The target is a PPC domain-containing protein from Desulfurococcales: MSAYAVKGVYPVRLERNSLVPDAIATAVLERGLRGGLVLAIGGLKHAELGVYDRGAGRYVVQTLDAAADETLEVAPMLGNYLVTSSGHVSVHLHVNLAWRRGSAAGHLVSGLVDPFLEVFLVEVGDVVREVFFHRDV

The starting design is a 66-residue minibinder: MKREVSVEKGPKYYKLQAEIYDDSGPGEPVLVWRKNHYLRTRRLAERLFRKFRKKHPDFEPVGLEF

In silico complex, binder last:
């Protein structure tokens, strides 16, 4: 079993009203990154989460909106990015969100940042696509 | 189920977005699944869009056309 080197760590601050995963994909494209980890904390005012619904027998999308005086606390956002053999960026994120009266976790379909999201991109390279070959479409 | 595919131009990317909605219940269709692909150029997005449509003819194109 081989270890793979970290090629760089890229801190990225996403401003209020940035869309995720879109803004993370932008950061990947701008920096010419090929595959790695996404780690983040911060806040969202709107989120769509994919969660399994046993009653429906399928994944469904749950929509969450922060109350006017709250944020959906991101603690954490974890995921990865890769560039497929076809050359497109794919970003896969799961989140744990908390607010005063609740919490929710799942696959992040989309999110709207508020007040900011503190992101680290940890670059490893094309091995991410090779290992996660189910994502190479 | 209703299946849609689109290409959107973002600030520094093109995004191919594929979605599946559950339209079997009352009210507005409910999003069940979304997958996004991000590309640097229009040419790459156009190529991926054509490939996607050929492979997945059950997805109805919406939005930007090539």
């Amino acid at each position: 079993m081989s270890a793979y080197a970290v090629k760089g760590v890229y801190p990225v601050r996403l401003e209020r009203n940035s869309l995720v995963p879109d803004a993370i994909a932008t950061a990947v494209l701008e920096r010419g990154l090929r595959g790695g980890l996404v780690l983040a904390i911060g806040g969202l005012k709107h989120a769509e989460l994919g969660v399994y619904d046993r009653g429906a027998g399928r994944y469904v999308v749950q929509t969450l909106d922060a109350a006017a005086d709250e944020t959906l606390e991101v603690a954490p956002m974890l995921g990865n990015y890769l560039v497929t053999s076809s050359g497109h960026v794919s970003v896969h994120l799961h989140v744990n969100l908390a607010w005063r009266r609740g919490s929710a976790a799942g696959h992040l379909v989309s999110g709207l940042v508020d007040p900011f999201l503190e992101v680290f991109l940890v670059e490893v390279g094309d091995v991410v696509r090779e290992v996660f070959f189910h994502r190479d479409v | 189920m209703k299946r849609e595919v689109s290409v959107e131009k973002g600030p520094k990317y093109y995004k191919l977005q594929a979605e599946i909605y559950d339209d079997s219940g009352p009210g507005e269709p409910v999003l069940v699944w979304r997958k996004n692909h991000y590309l640097r150029t229009r040419r790459l997005a156009e190529r991926l869009f054509r490939k996607f449509r050929k492979k997945h003819p059950d997805f109805e194109p919406v939005g930007l056309e090539f």

The site spans a helical stretch of the target (Asp22, Ala25, Thr26, Leu29, Glu30), a strand segment (His88, Val89) with nearby Ser86, and further strand residues (Glu48, Arg58, Val61, Val109). The binder meets it with its second and third strands, two loops and its helix. Structures and outcomes alike are computed, not measured: each effect comes from comparing predicted interfaces.

## Design 1

The binder's third strand takes Arg34 to Gln, Asn36 to Leu, Tyr38 to Ala and Leu39 to Ala. Arg34 forms a salt bridge with target Glu48, Asn36 grazes target Val89, and Leu39 rests on target His88. Tyr38 lies against target Asp22, Ala25 and Val89, hydrogen bonding to Asp22 and, backbone to backbone, to Val89.

Predicted affinity falls sharply, and the binder cannot be placed reliably. Losing both a charge pair and a broad aromatic contact is a plausible cause, though no substitution is isolated.

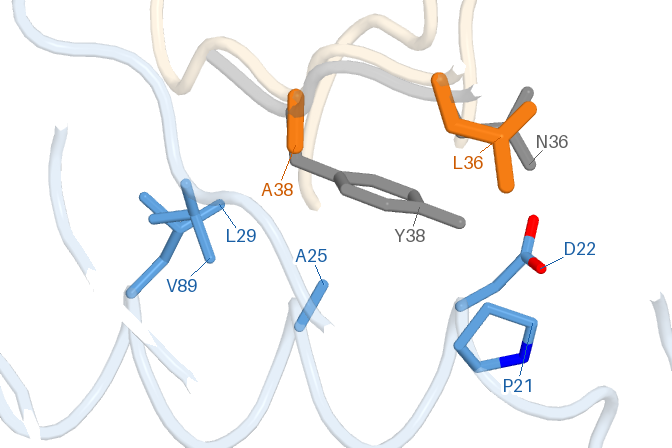
Binder Tyr38 to Ala and Asn36 to Leu, overlaid on the earlier pose (old side chains gray, new orange), with target Asp22, Ala25 and Val89 in blue. Only one of the repeated predictions is pictured each time, with dashes for its possible hydrogen bonds; the text goes by what most predictions agree on, which may be fewer bonds.

## Design 2

The binder substitutions are Tyr13 to Phe, Arg34 to Thr, Tyr38 to Ile and Leu39 to Ile. Tyr13, in a loop, hydrogen bonds to target Asp22, as does Tyr38, while Arg34 and Leu39 meet target Glu48 and His88.

The set is expected to hurt greatly, and no dependable pose emerges. Neither Phe nor Ile offers a hydroxyl to the target carboxylate, and Thr is uncharged, so lost polar contacts probably contribute.

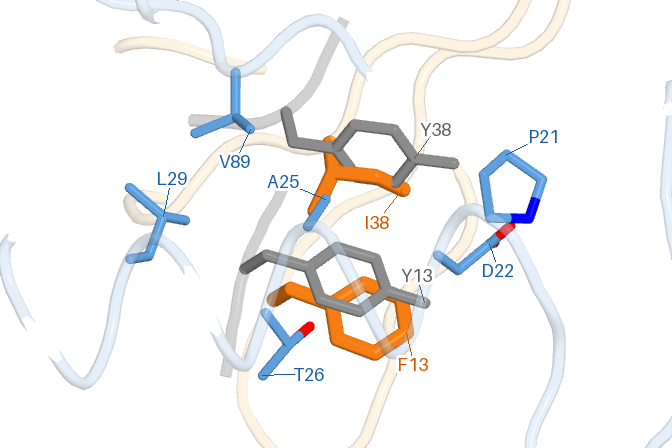
Binder Tyr38 to Ile and Tyr13 to Phe, with target Asp22, Ala25, Thr26 and Val89.

## Design 3

This binder combines Lys12 to Asn, Tyr13 to Asn, Arg34 to Ile and Tyr38 to Met. Loop residue Lys12 lies along target Thr26 and pairs with target Glu30; the others engage target Asp22 and Glu48.

Predicted affinity falls steeply, leaving the binding mode uncertain. The likely reason is that each of these acidic target residues loses a partner at once.

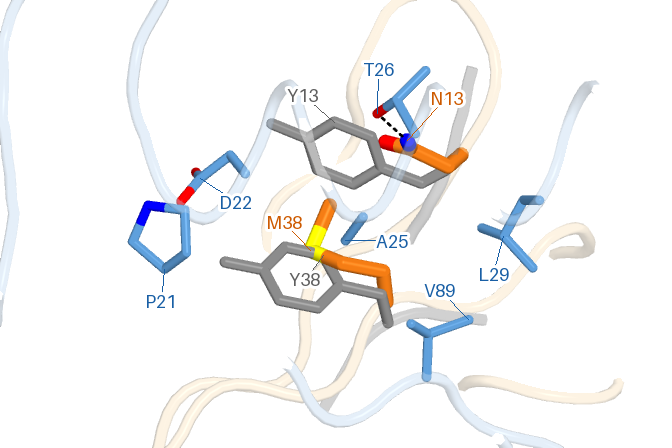
Binder Tyr38 to Met and Tyr13 to Asn, with target Asp22, Ala25, Thr26 and Val89.

## Design 4

Binder Lys12 to Arg is made alone, at the loop position touching target Thr26 and Glu30.

Predicted affinity is essentially unchanged, and the starting design is retained. Arg keeps both the packing and the salt bridge, suggesting that either long, positive side chain serves.

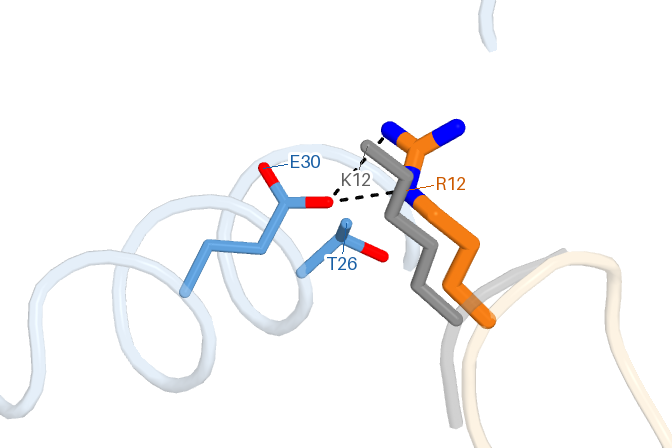
Binder Lys12 to Arg, with target Thr26 and Glu30.

## Design 5

The sole substitution is binder Arg34 to Gln. From the third strand, the arginine leans on target Val109 and pairs with target Glu48.

Predicted affinity falls, and the pose becomes unreliable. Gln can hydrogen bond but is shorter and neutral, so the charge or reach of Arg appears to matter.

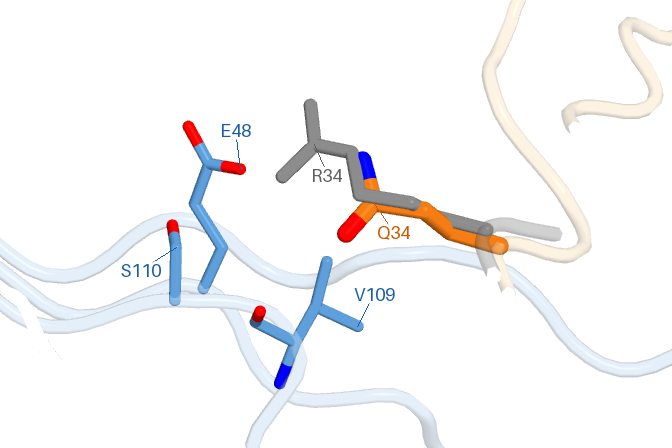
Binder Arg34 to Gln, with target Glu48, Val109 and Ser110.

## Design 6

Binder Tyr38 to Trp accompanies Glu4 to Thr and Lys9 to Arg in the first strand and Lys54 to Ala in the helix. Only Tyr38 has steady target contacts, with Asp22, Ala25 and Val89.

The combination is expected to hurt. Trp keeps the packing and backbone bond and also reaches target Pro21 and Val91, but loses the hydrogen bond to target Asp22. Extra nonpolar contact may not repay that loss, although the other substitutions could contribute.

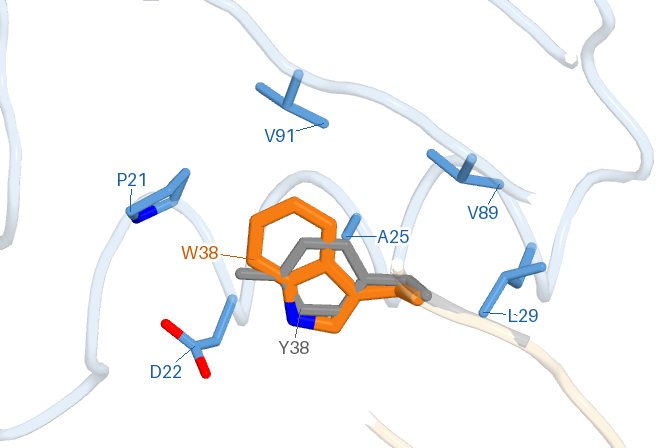
Binder Tyr38 to Trp, with target Pro21, Asp22, Ala25, Val89 and Val91.

## Design 7

Binder His37 to Ala shortens a third-strand residue that sits against target His88 and hydrogen bonds to it.

Predicted affinity rises sharply, making this the best design so far, and Ala37 is carried forward. Ala still touches target His88, without the hydrogen bond. The contacts alone do not explain the gain; a smaller side chain may let the strand settle more comfortably.

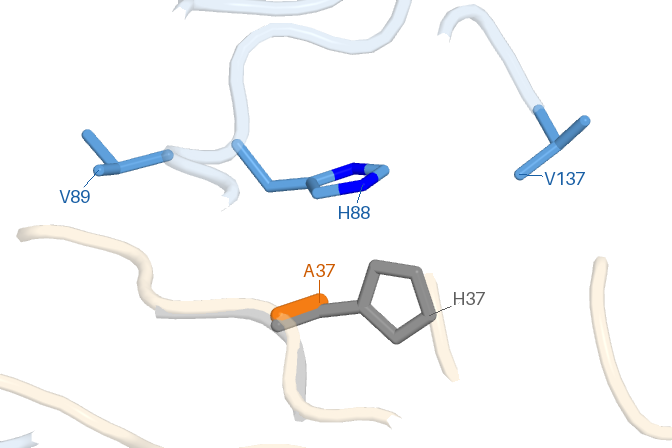
Binder His37 to Ala, with target His88, Val89 and Val137.

## Design 8

The binder receives Lys15 to Arg, Ala37 to Tyr, Tyr38 to Ala and Arg40 to Pro. Second-strand Lys15 forms a salt bridge with target Asp22, which Tyr38 also holds. Ala37 meets target His88, and loop residue Arg40 now only brushes target Leu29.

Predicted affinity falls far below that of the best design so far, with no trustworthy pose. Removing the ring at 38, adding bulk at 37 and constraining the backbone with proline could each be responsible.

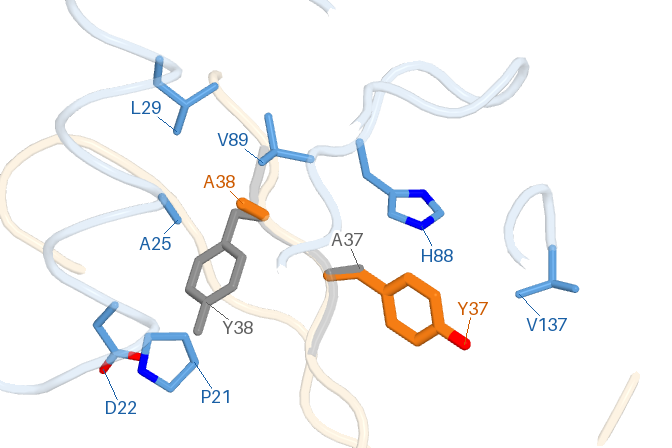
Binder Tyr38 to Ala and Ala37 to Tyr, overlaid on the earlier pose, with target Asp22, Ala25, His88 and Val89.

## Design 9

Binder Lys12 to Ile joins Leu31 to Asp, Arg34 to Tyr and Lys35 to Met in the third strand. Lys12 and Arg34 pair with target Glu30 and Glu48, Leu31 rests on target Val61, and Lys35 skims target Val137.

These changes are expected to hurt severely, and the binder's placement is unresolved. Probable costs are the lost salt bridges and a carboxylate introduced opposite a nonpolar valine.

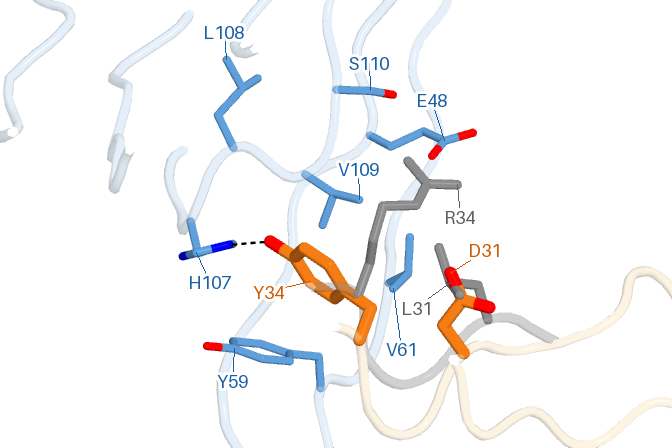
Binder Arg34 to Tyr and Leu31 to Asp, with target Glu48, Val61 and Val109.

## Design 10

The binder substitutions are Tyr13 to Phe, Asp22 to Gln, Leu31 to Thr and Arg34 to Phe. The binder's own Asp22, on its second strand, pairs with target Arg58. Tyr13, Leu31 and Arg34 contact target Asp22, Val61 and Glu48, respectively.

A large fall in predicted affinity follows, without a reliable complex. Neutral replacements cannot form the salt bridges and Phe lacks the tyrosine hydroxyl, which together may account for it.

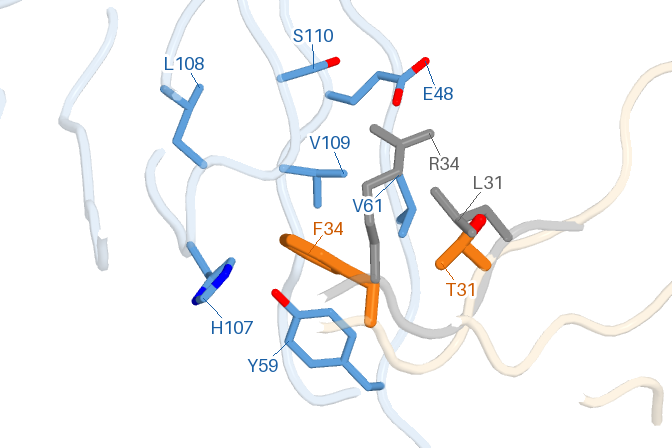
Binder Arg34 to Phe and Leu31 to Thr, with target Glu48, Val61 and Val109.

## Design 11

Binder Lys12 to Arg comes with Tyr14 to Trp in the second strand, Trp33 to Glu in the third and Leu44 to Ala in the helix. Lys12 touches target Thr26 and Glu30; the others make no lasting target contact.

Predicted affinity rises, and all four substitutions pass into the best design so far. Arg12 keeps the earlier contacts and adds packing against target Glu30, while binder Arg40 now lies against target Leu29. Since Lys12 to Arg was neutral in design 4, the other substitutions may help indirectly, but none can be credited individually.

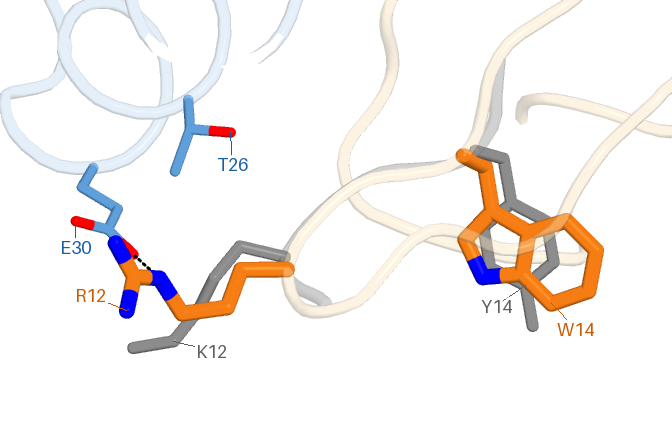
Binder Lys12 to Arg and Tyr14 to Trp, with target Thr26 and Glu30.

## Design 12

Binder Tyr38 to Thr is made alone, replacing the residue that covers target Ala25 and Val89 and hydrogen bonds to target Asp22.

Predicted affinity falls sharply, and no pose is well supported. Thr suits a strand and has a hydroxyl, but is probably too short to fill the ring's space or reach the carboxylate.

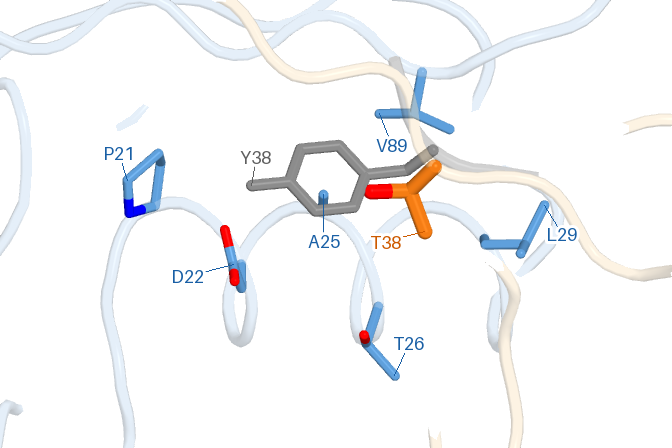
Binder Tyr38 to Thr, with target Asp22, Ala25 and Val89.

## Design 13

This binder carries Lys15 to Ser, Asp22 to Tyr, Asn36 to Met and Tyr38 to Phe. Lys15 and Tyr38 both engage target Asp22, binder Asp22 pairs with target Arg58, and Asn36 lightly touches target Pro21, Asp22, Val89 and Ser90.

The set is expected to hurt greatly, and the new contacts cannot be assigned. Phe preserves the ring, so the missing hydroxyl and salt bridges are plausible causes, though their shares are unknown.

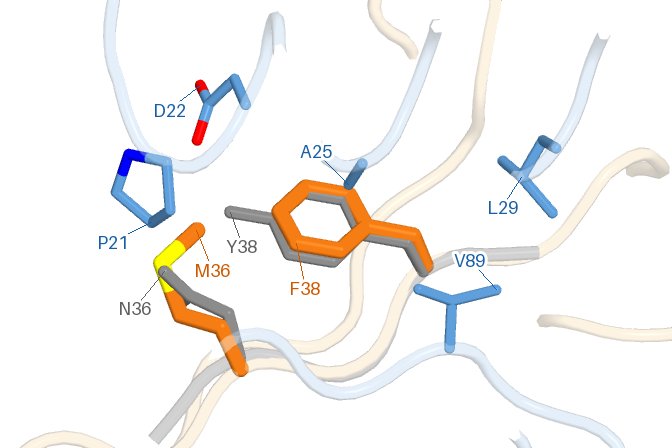
Binder Tyr38 to Phe and Asn36 to Met, overlaid on the earlier pose, with target Pro21, Asp22, Ala25 and Val89.

## Design 14

The binder takes Arg12 to Glu, Val32 to Thr, Asn36 to Gly and Arg40 to Lys. Arg12 pairs with target Glu30, and Arg40 rests on target Leu29 and hydrogen bonds to its backbone. Third-strand Val32 grazes target Arg58 and Tyr59, and Asn36 is similarly peripheral.

Predicted affinity falls steeply. Glu12 still touches target Thr26 but brings negative charge near target Glu30, while Lys40 keeps its packing without the hydrogen bond. Repulsion, the lost bond and a flexible glycine in the strand may outweigh two gains: Thr32 contacts target Arg58, and binder Leu31 forms a backbone hydrogen bond with target Val61.

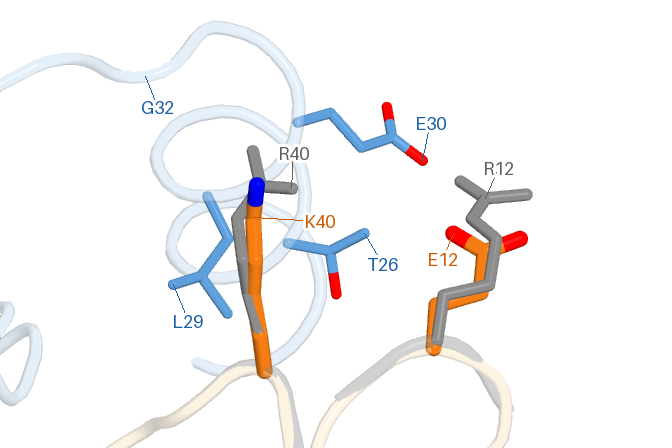
Binder Arg12 to Glu and Arg40 to Lys, with target Thr26, Leu29 and Glu30.

## Design 15

The binder substitutions are Arg12 to Val, Asp22 to Phe, Leu39 to Lys and Lys51 to Arg. The first two positions pair with target Glu30 and Arg58, Leu39 lies on target His88, and Lys51 hydrogen bonds from the helix to target Ser86.

The fall in predicted affinity is large, and the binder finds no convincing position. Losing both salt bridges while putting a charge into a packing contact is a likely explanation.

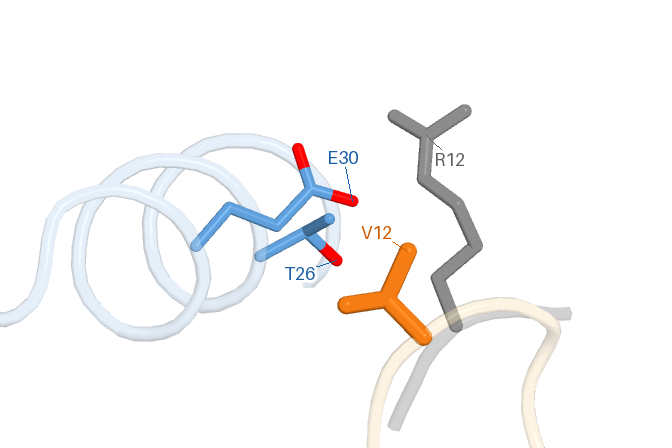
Binder Arg12 to Val, overlaid on the earlier pose, with target Thr26 and Glu30.

## Design 16

Binder Glu8 to Arg and Pro26 to Asp accompany two reversions, Arg12 to Lys and Ala37 to His. Arg12 contacts target Thr26 and Glu30, Ala37 touches target His88, and the other two have no steady target partner.

This design is expected to hurt binding. Lys12 keeps the salt bridge with less packing, and His37 regains its hydrogen bond to target His88. Designs 4 and 7 point to the histidine as the likeliest cause, although it is not isolated here.

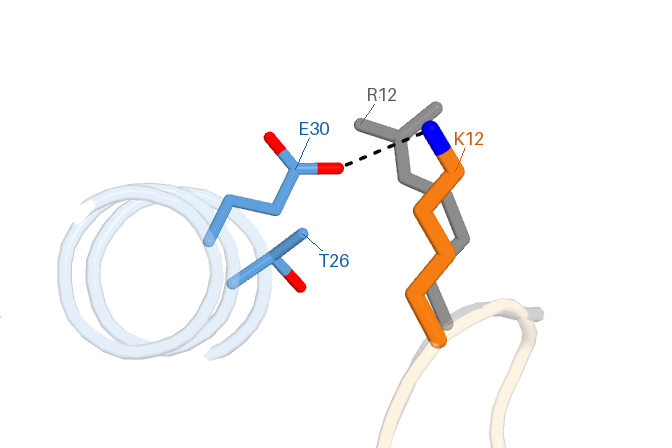
Binder Arg12 to Lys, with target Thr26 and Glu30.

## Design 17

Binder Glu8 to Arg, alone, reverses a first-strand charge that has no persistent target contact.

Predicted affinity holds about level, and the substitution is not kept. Arg8 likewise finds no target partner, which probably explains why its charge matters little.

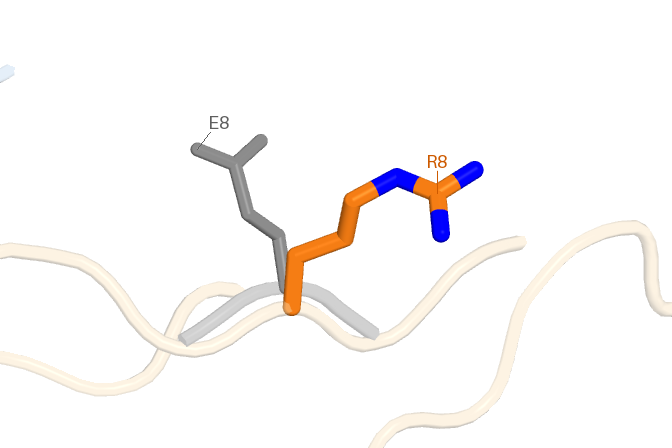
Binder Glu8 to Arg, with no target residue near enough to draw.

## Design 18

Binder Pro11 to Asp alters a loop residue that neighbours Arg12 but does not itself steadily touch the target.

Predicted affinity stays about the same, so Pro11 remains. Asp11 makes no lasting contact either, suggesting that the loop tolerates an acid where it does not engage the target.

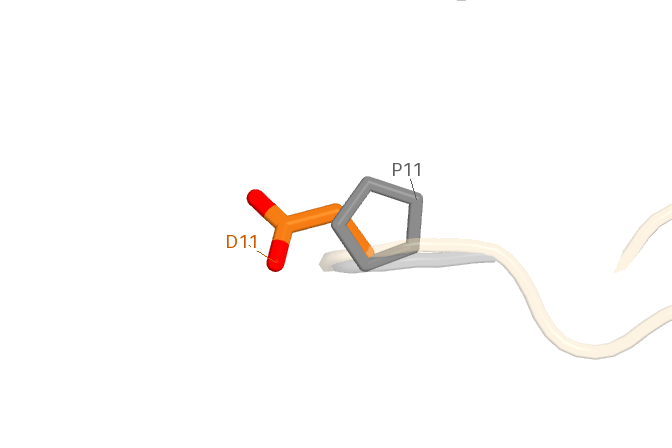
Binder Pro11 to Asp, with no target residue near enough to draw.

## The resulting design

The overall best is design 11: MKREVSVEKGPRYWKLQAEIYDDSGPGEPVLVERKNAYLRTRRAAERLFRKFRKKHPDFEPVGLEF

It carries Lys12 to Arg, Tyr14 to Trp, Trp33 to Glu, His37 to Ala and Leu44 to Ala. Its predicted affinity is far above that of the start, and its interface is modelled with confidence.

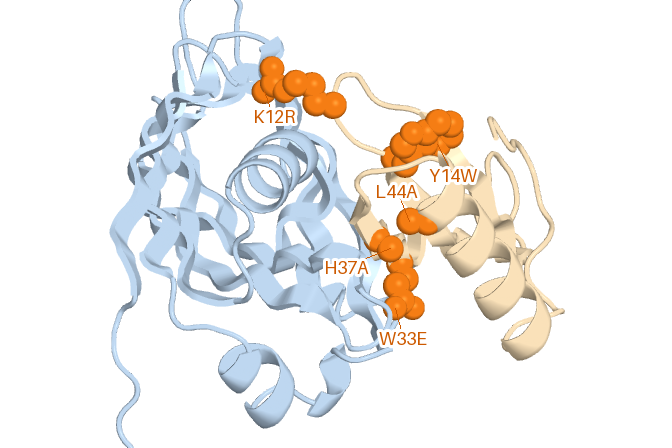
The whole final complex, with the target pale blue, the binder pale orange and side chains that differ from the start as orange spheres.

The predictions favor a binder anchored by its third strand. Single substitutions give the clearest evidence: Tyr at 38, with a ring against target Ala25 and Val89 and a hydroxyl for target Asp22; Arg at 34, opposite target Glu48 and Val109; and small Ala rather than His at 37, beside target His88. At binder position 12, either Lys or Arg complements target Glu30.

Support for other positions comes from modelled contacts and combined substitutions, so it is less certain. Binder Tyr13 and Lys15 supply a hydroxyl and a positive charge to target Asp22, and binder Asp22 balances target Arg58. Binder Leu31 gives nonpolar cover to target Val61, as Leu39 and Leu48 do to target His88. Binder Arg40 and Lys51 donate hydrogen bonds to the target's Leu29 backbone and Ser86.

The predictions disfavor shrinking binder Tyr38 or neutralizing Arg34 and, more tentatively, trading Tyr38 for Trp, adding bulk at 37, placing an acid at 12 or 31, or removing several salt bridges together.